# Editing a minibinder against a LytR/AlgR family response regulator

The target is a LytR/AlgR family response regulator transcription factor from uncultured Acetatifactor sp.

Target sequence: MRIAIVDDDTGFIKKVETVIEDYCRKAGEAATVRLFSDGGILLEGPGQERGYDAYILDVEMPRLDGLELARRIREREEDADIIFLSSFAKYALPAYKVRAYDYIMKERYRAEIPAVLDRIRAEKQRRNQEDYYTIQTASMMERLPIDEIRYLTKEKKYVIFYGKEGQMARERTTLEKVYEKLPHERFLYVNKGCIINMKHIIGLKNEIVTLDNKVEHVISRLMAPDVRKEVARCFGKMKW

Starting binder sequence: SDLDVTEEERKLFEAAVERILEVMEDAEPSQQYIMFKVLTAAKRMKRLRKDIVKVVKKYKDPEDIKKEMRKLAKKYLPDL

Folding the sequences together gives this model.
Amino acid sequence: MRIAIVDDDTGFIKKVETVIEDYCRKAGEAATVRLFSDGGILLEGPGQERGYDAYILDVEMPRLDGLELARRIREREEDADIIFLSSFAKYALPAYKVRAYDYIMKERYRAEIPAVLDRIRAEKQRRNQEDYYTIQTASMMERLPIDEIRYLTKEKKYVIFYGKEGQMARERTTLEKVYEKLPHERFLYVNKGCIINMKHIIGLKNEIVTLDNKVEHVISRLMAPDVRKEVARCFGKMKW
Amino acid sequence: SDLDVTEEERKLFEAAVERILEVMEDAEPSQQYIMFKVLTAAKRMKRLRKDIVKVVKKYKDPEDIKKEMRKLAKKYLPDL
């Protein structure tokens, strides 16, 4: 687990780090904890300062308080798990409005930090199990992250799974059998030989759908009404 | 269908949350903290969501709502 802790109390932040490391060791999980005495450093850091599994923020800090830091994190990472760790209860309402995952009193940190991390870990593990397509034979098992699949084609005896960089896997089966195992809210036939992941559509013009790997697929006339309907539904839920 | 029932239940809960946030604005910090914990736990607990909707439907007085939210915290979050 990658965890960011932001608190200007350097003594306390080390105590929280120790609790997290002990939790992760007991859970059999690798821990990477980054300590920040100033939220500005977290926000201005290139590349590695995003995508933490949890952000643990003190509220009262000089220069950039934890509520403002949380708002800025939320602007960049809509689904970030943000946990406030405070000596004061009075920030609970604004913490809720920024969609904080939890608000923990500092006096209860030893018990509540492990509990919240356990919930976050369990939720991520459940999503990982639900978000994979499994290829299983007598001799092997391979799990494909569903979000990485761009499209599937039938080629002779095999269904070929294509990702961002090309073929990611193949399975000796039919497209129909694969489709039955995929979430139909995200995967759709565009013709008899091709199923696309709607999450990766970047364009639809005429009867051609374009994916984020720049591959284009022709929509059959039979499928076109359903494809247009489902793409419109999907794009209506997403901001461009 | 499940979609229609789920959507109606979601709308009822969202409306209840809006009312509870109004009550929180005038609540003392310790009560705000309790209501935060109950509302965030409700994201994980379907039964708690239904009980919250019932409280907001039955009670209009902010003091009654705060009292009932404390009862829900004792019931669902006994370690709090």

All structures and changes in binding described here are a computational model's predictions, not measurements.

## E14D+P62K

Binder residues E14, in helix 1, and P62, in helix 4, make no lasting contact with the target. Does E14D+P62K matter?

Result: The mutant is predicted to be beneficial and becomes the incumbent, the design that receives further edits. Neither new residue makes steady contact, so the contacts do not explain the gain.

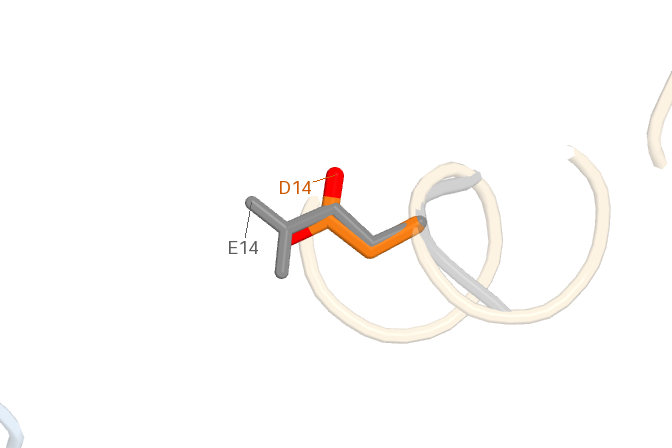
E14D, with the old binder overlaid on the new pose, the old side chain gray and the new one orange; target residues, blue in close-ups, are too distant to appear. These views use one predicted model apiece and draw its polar contacts as dashes; the text counts only contacts that most of the models share.

## L3Y+K37M

The binder's loop residue L3 rests against target K229. Its K37, in helix 2, forms salt bridges with target D102 and E112 and hydrogen-bonds to the backbone of target Y103. How does L3Y+K37M fare?

Result: By the model, it is less likely to bind. Y3 meets target R126 and the binder gains contacts with target W240, but M37 only grazes target D102 and Y103. Losing lysine's charged tip probably outweighs the added packing.

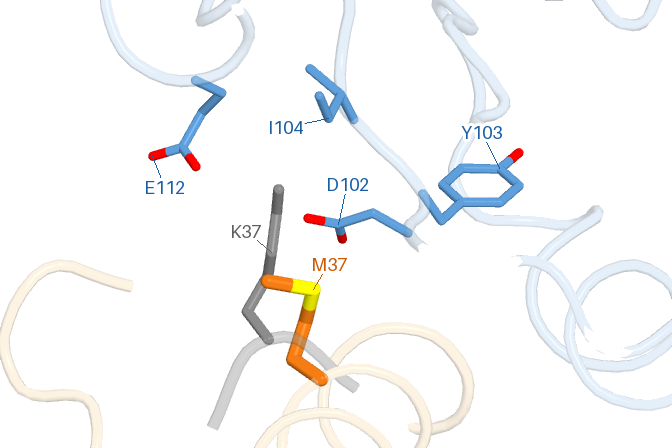
K37M beside target D102, Y103, I104 and E112.

## V17M+R44K

Binder V17, in helix 1, touches target Y96, while binder R44, in helix 2, lies against target R119 despite their like charges. What follows from V17M+R44K?

Result: The pair is predicted to be strongly deleterious. K44 has no steady partner, M17 hardly reaches target Y96, and binder T40 loses that ring as binder M24 gains it. Disturbed packing around the tyrosine is plausible, though either edit could be responsible.

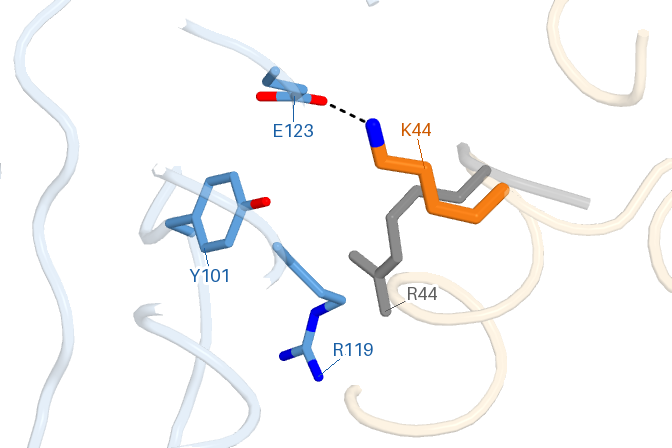
R44K with target Y101, R119 and E123.

## E7D+D79S

Binder E7, in helix 1, has no regular target partner, and the backbone of loop residue D79 hydrogen-bonds to target R108. What does E7D+D79S do?

Result: The change is predicted to be neutral, and the incumbent stays. S79 keeps the hydrogen bond, presumably because a backbone interaction does not need aspartate's side chain.

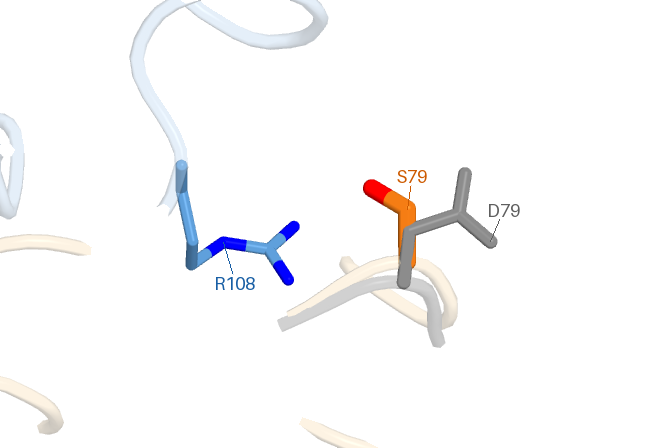
D79S with target R108.

## F36E+R44M

Binder F36, in helix 2, nestles among target A92, A95, Y96, A100, D102 and Y103, and binder R44 touches target R119. How does F36E+R44M compare with the incumbent?

Result: This mutant is far less likely to bind, by the model. E36 retains target A92 and Y96 but brings a negative charge near target D102, while M44 merely brushes target Y101 and E123. A carboxylate probably suits this largely nonpolar pocket poorly, although R44M may also contribute.

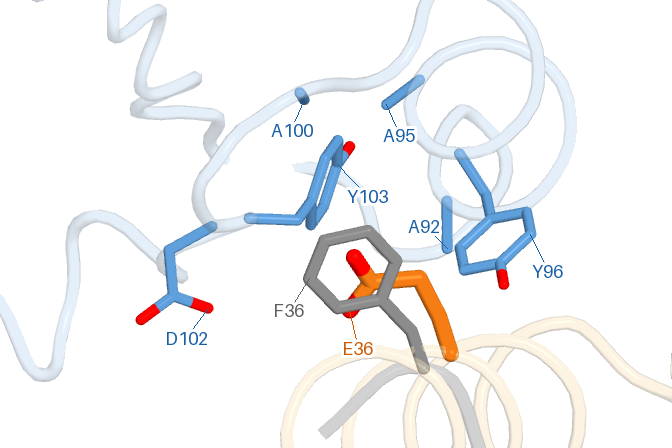
F36E among target A92, A95, Y96, A100, D102 and Y103.

## R10M+M24W

In binder helix 1, R10 makes no steady contact and M24 leans on target L93. What is the effect of R10M+M24W?

Result: It is predicted to be deleterious. M10 reaches target W240, but W24 only skims target L93, and binder E25 stops packing there. Tryptophan may be too bulky for this spot, though the edits are not separated.

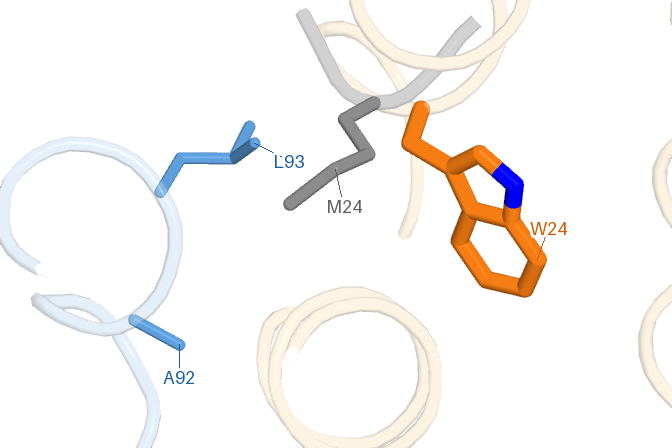
M24W near target A92 and L93.

## E25Y+K37N

Binder E25, in helix 1, touches target L93 and pairs with target K97. Binder K37 links target D102, E112 and Y103. What happens with E25Y+K37N?

Result: The model makes binding far less likely. The pose shifts, with Y25 still against target L93 and N37 scarcely reaching target D102. Neither new residue is charged, so the lost salt bridges are a likely cause.

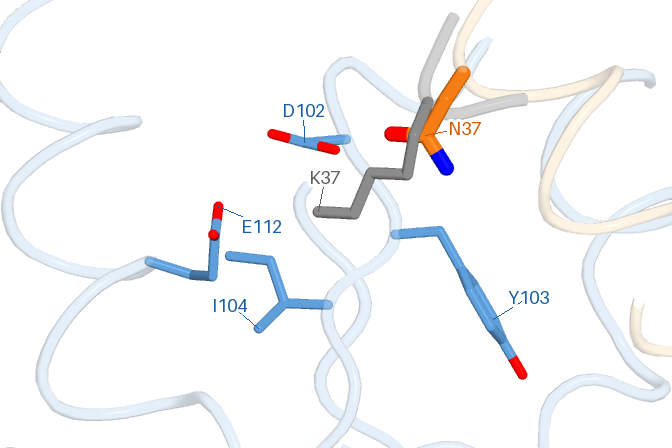
K37N with target D102, Y103, I104 and E112.

## V17F+L39V

Binder V17 and L39, the latter in helix 2, both contact target Y96. How does enlarging one and shrinking the other, as V17F+L39V, turn out?

Result: The combination is predicted to be deleterious. V39 still meets target Y96, but F17 makes little contact and binder T40 loses it. As with methionine, extra bulk at position 17 may unsettle this cluster; the shorter V39 could also matter.

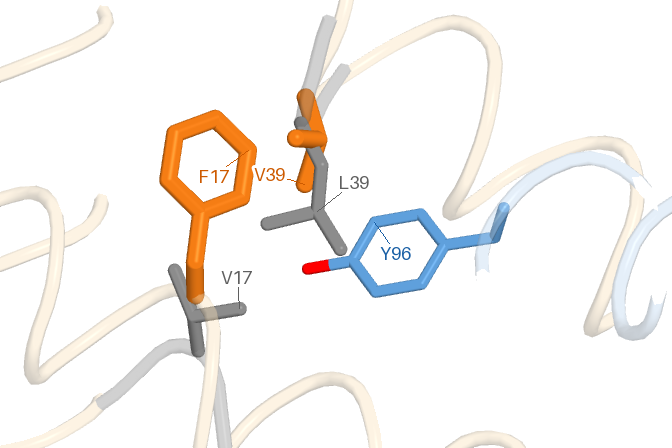
V17F+L39V around target Y96.

## L3Y+F36H

Binder L3 touches target K229, and binder F36 fills the pocket bordered by target A92, Y96 and Y103. Where does L3Y+F36H stand?

Result: It is about as likely to bind, by the model, and is not kept. H36 sits against target A95, Y96 and Y103 and hydrogen-bonds to the backbone of target A92. Y3 makes only glancing contacts, while other binder residues gain packing with target W240 and lose some with target L93 and Y96. Histidine's flat ring seems able to stand in for phenylalanine.

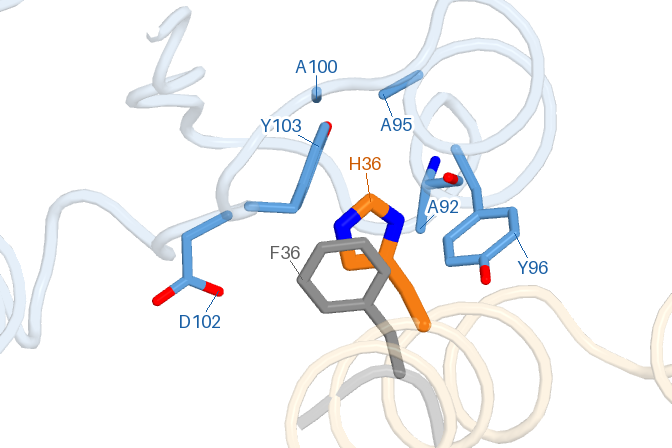
F36H among target A92, A95, Y96, A100, D102 and Y103.

## S1D+P29D

The binder's terminal S1 has no steady partner, and its P29, in helix 2, lies against target A89 and K90. Does S1D+P29D alter the outlook?

Result: The mutant is predicted to be neutral, leaving the incumbent in place. D29 keeps both contacts, and D1 forms a salt bridge with target R126. An ion pair at a presumably mobile chain end may be worth little.

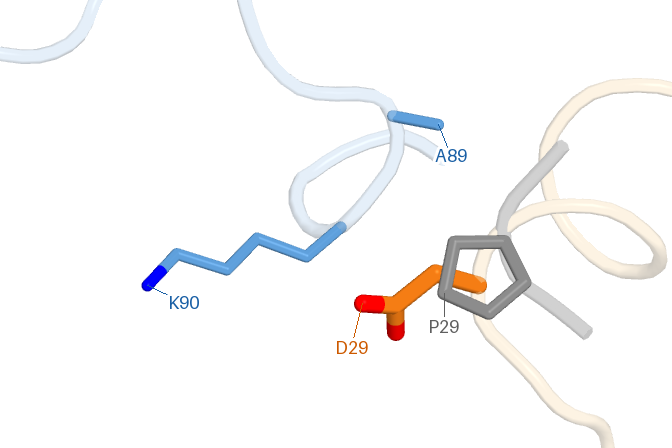
P29D beside target A89 and K90.

## E7D+K43A

Binder E7 lacks a lasting contact, and binder K43, in helix 2, only brushes target Y96. What comes of E7D+K43A?

Result: Binding becomes less likely, by the model. Neither new residue holds a target contact. Since E7D also appears in a neutral mutant, suspicion falls on K43A: lysine's long side chain or charge may contribute more than its light contact suggests.

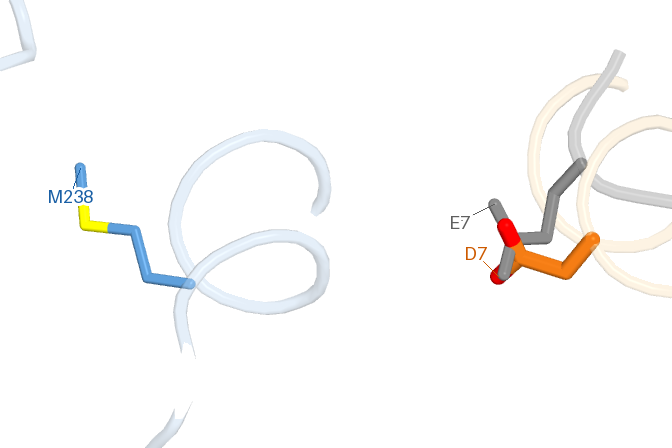
E7D with target M238.

## Q32F+L39G

In binder helix 2, Q32 skims target K90, A92 and L93, while L39 presses against target Y96. How does Q32F+L39G perform?

Result: These edits are predicted to be strongly deleterious. F32 settles on target L93 as binder M24 loses it, and neither G39 nor binder T40 holds target Y96. Glycine removes a hydrophobic side chain and tends to loosen helices, making it the likelier cause.

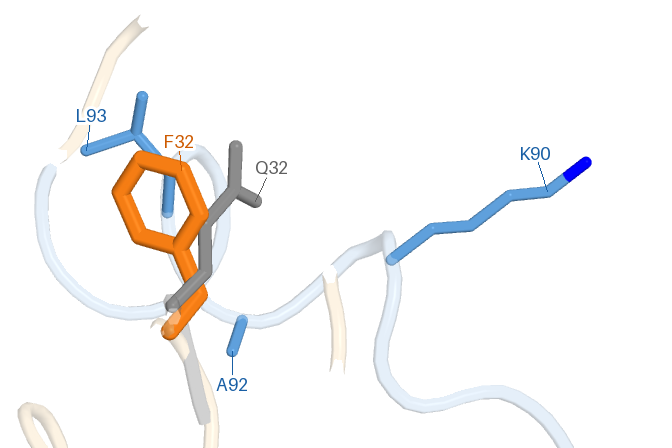
Q32F with target K90, A92 and L93.

## V17A+S30Q

Binder V17 contacts target Y96, and binder S30, in helix 2, grazes target A89. What does V17A+S30Q bring?

Result: The mutant is more likely to bind, by the model, and becomes the incumbent. A17 and Q30 touch those same partners only lightly. Elsewhere, binder L3 meets target R126, and binder V5 gains packing with target W240 and a backbone hydrogen bond with target M238. A small residue at 17 may let the binder settle differently, but neither edit is tested alone.

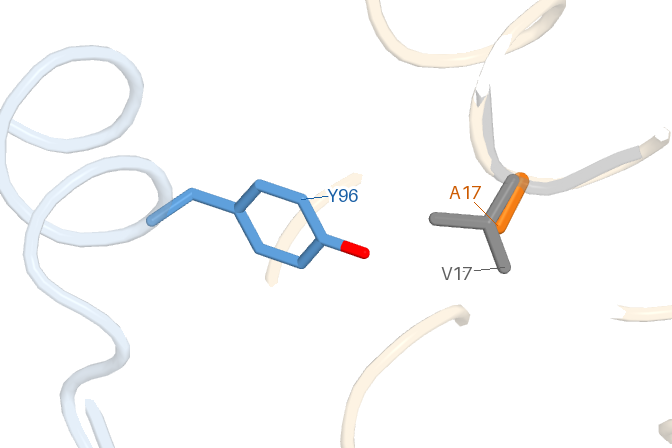
V17A near target Y96, with the old binder overlaid on the new pose.

## L3I+K37L

Binder L3 now rests on target R126, and binder K37 still engages target D102, E112 and Y103. What is expected of L3I+K37L?

Result: The pair is predicted to be deleterious. I3 just reaches target R233, L37 only skims target D102 and Y103, and binder D4 and V5 lose their bonds to target K237 and M238. Leucine cannot reproduce lysine's polar interactions, which probably explains part of the decline.

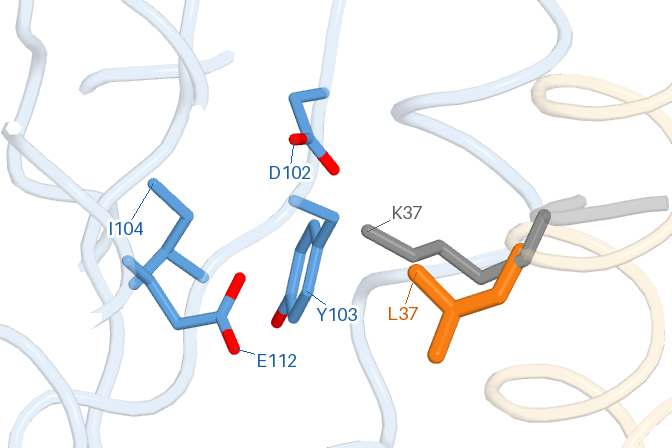
K37L beside target D102, Y103, I104 and E112.

## L21K+K37P

Binder L21, in helix 1, lies against target Y96, and binder K37 holds its salt bridges and hydrogen bond. How does L21K+K37P fare?

Result: By the model, it is far less likely to bind. K21 lies against target K97 instead, P37 has no steady partner, and binder F36 loses target A92. Lost packing, lost charge pairing and a proline inside a helix may all contribute.

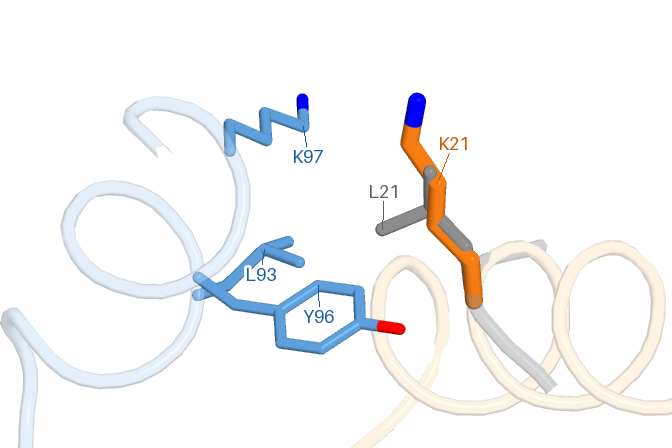
L21K with target L93, Y96 and K97.

## V5Y+R10G

Binder V5 and R10 both touch target W240, and V5, in a loop, shares a backbone hydrogen bond with target M238. What does V5Y+R10G change?

Result: The mutant is predicted to be neutral and is not carried forward. Both positions lose their contacts, as do binder D4 with target K237 and binder E7 with target M238. These links to the target's tail therefore seem dispensable.

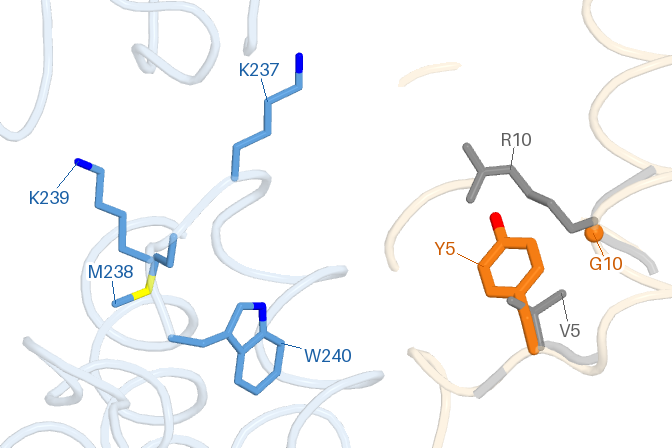
V5Y+R10G with target K237, M238, K239 and W240.

## E18D+E25K

In binder helix 1, E18 has no lasting contact, while E25 touches target L93 and forms a salt bridge with target K97. What is the effect of E18D+E25K?

Result: It is predicted to be beneficial, giving a new incumbent. D18 remains unengaged and K25 only brushes target L93. Binder A17 and K43 now pack against target Y96, while binder M24 and D79 lose target L93 and R108, respectively. Closer packing around the tyrosine may outweigh the lost salt bridge, though credit cannot go to either edit alone.

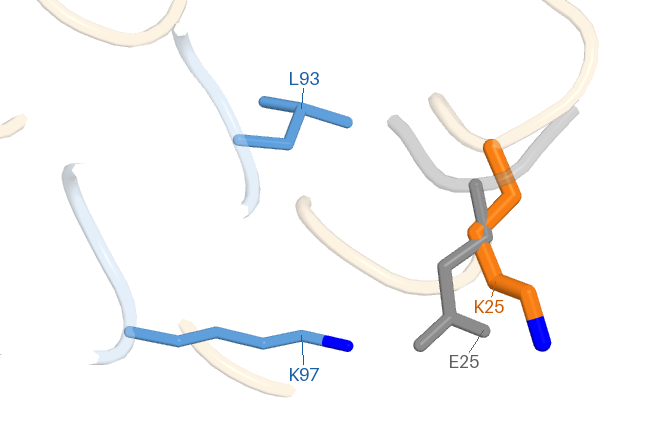
E25K beside target L93 and K97.

## E14D+V17A+E18D+E25K+S30Q+P62K

This last incumbent is the best design overall and, by the model, far more likely to bind than the start.

Final binder sequence: SDLDVTEEERKLFDAAADRILEVMKDAEPQQQYIMFKVLTAAKRMKRLRKDIVKVVKKYKDKEDIKKEMRKLAKKYLPDL

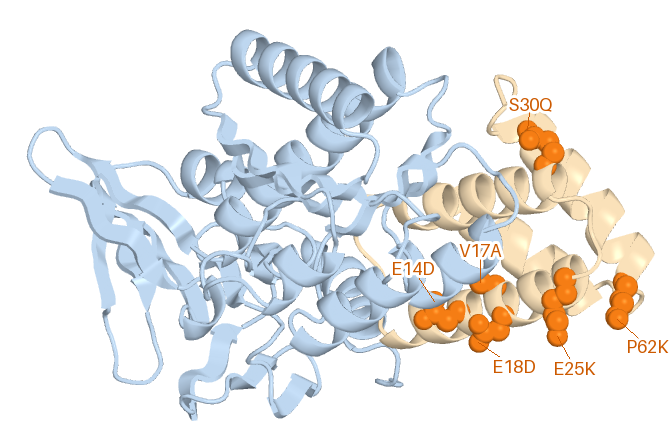
The final complex, with the target pale blue, the binder pale orange and side chains that differ from the start as orange spheres.

The predictions favor an interface carried by binder helix 2. They favor lysine at 37, facing target D102, E112 and the Y103 backbone: every mutant replacing it fares worse, although each carries a second edit. Position 36 appears to need a flat ring, phenylalanine or histidine, and to suit glutamate poorly. Binder Y33, against target A89, Y103 and M105, remains untested.

Around target Y96, the predictions favor keeping binder L21, L39, T40 and K43, with a small side chain at 17. Mutants that add bulk at 17 or 24, replace R44, or put proline at 37 or glycine at 39 are all predicted to be deleterious. Contacts with the target's tail and the salt bridge to target K97 appear optional.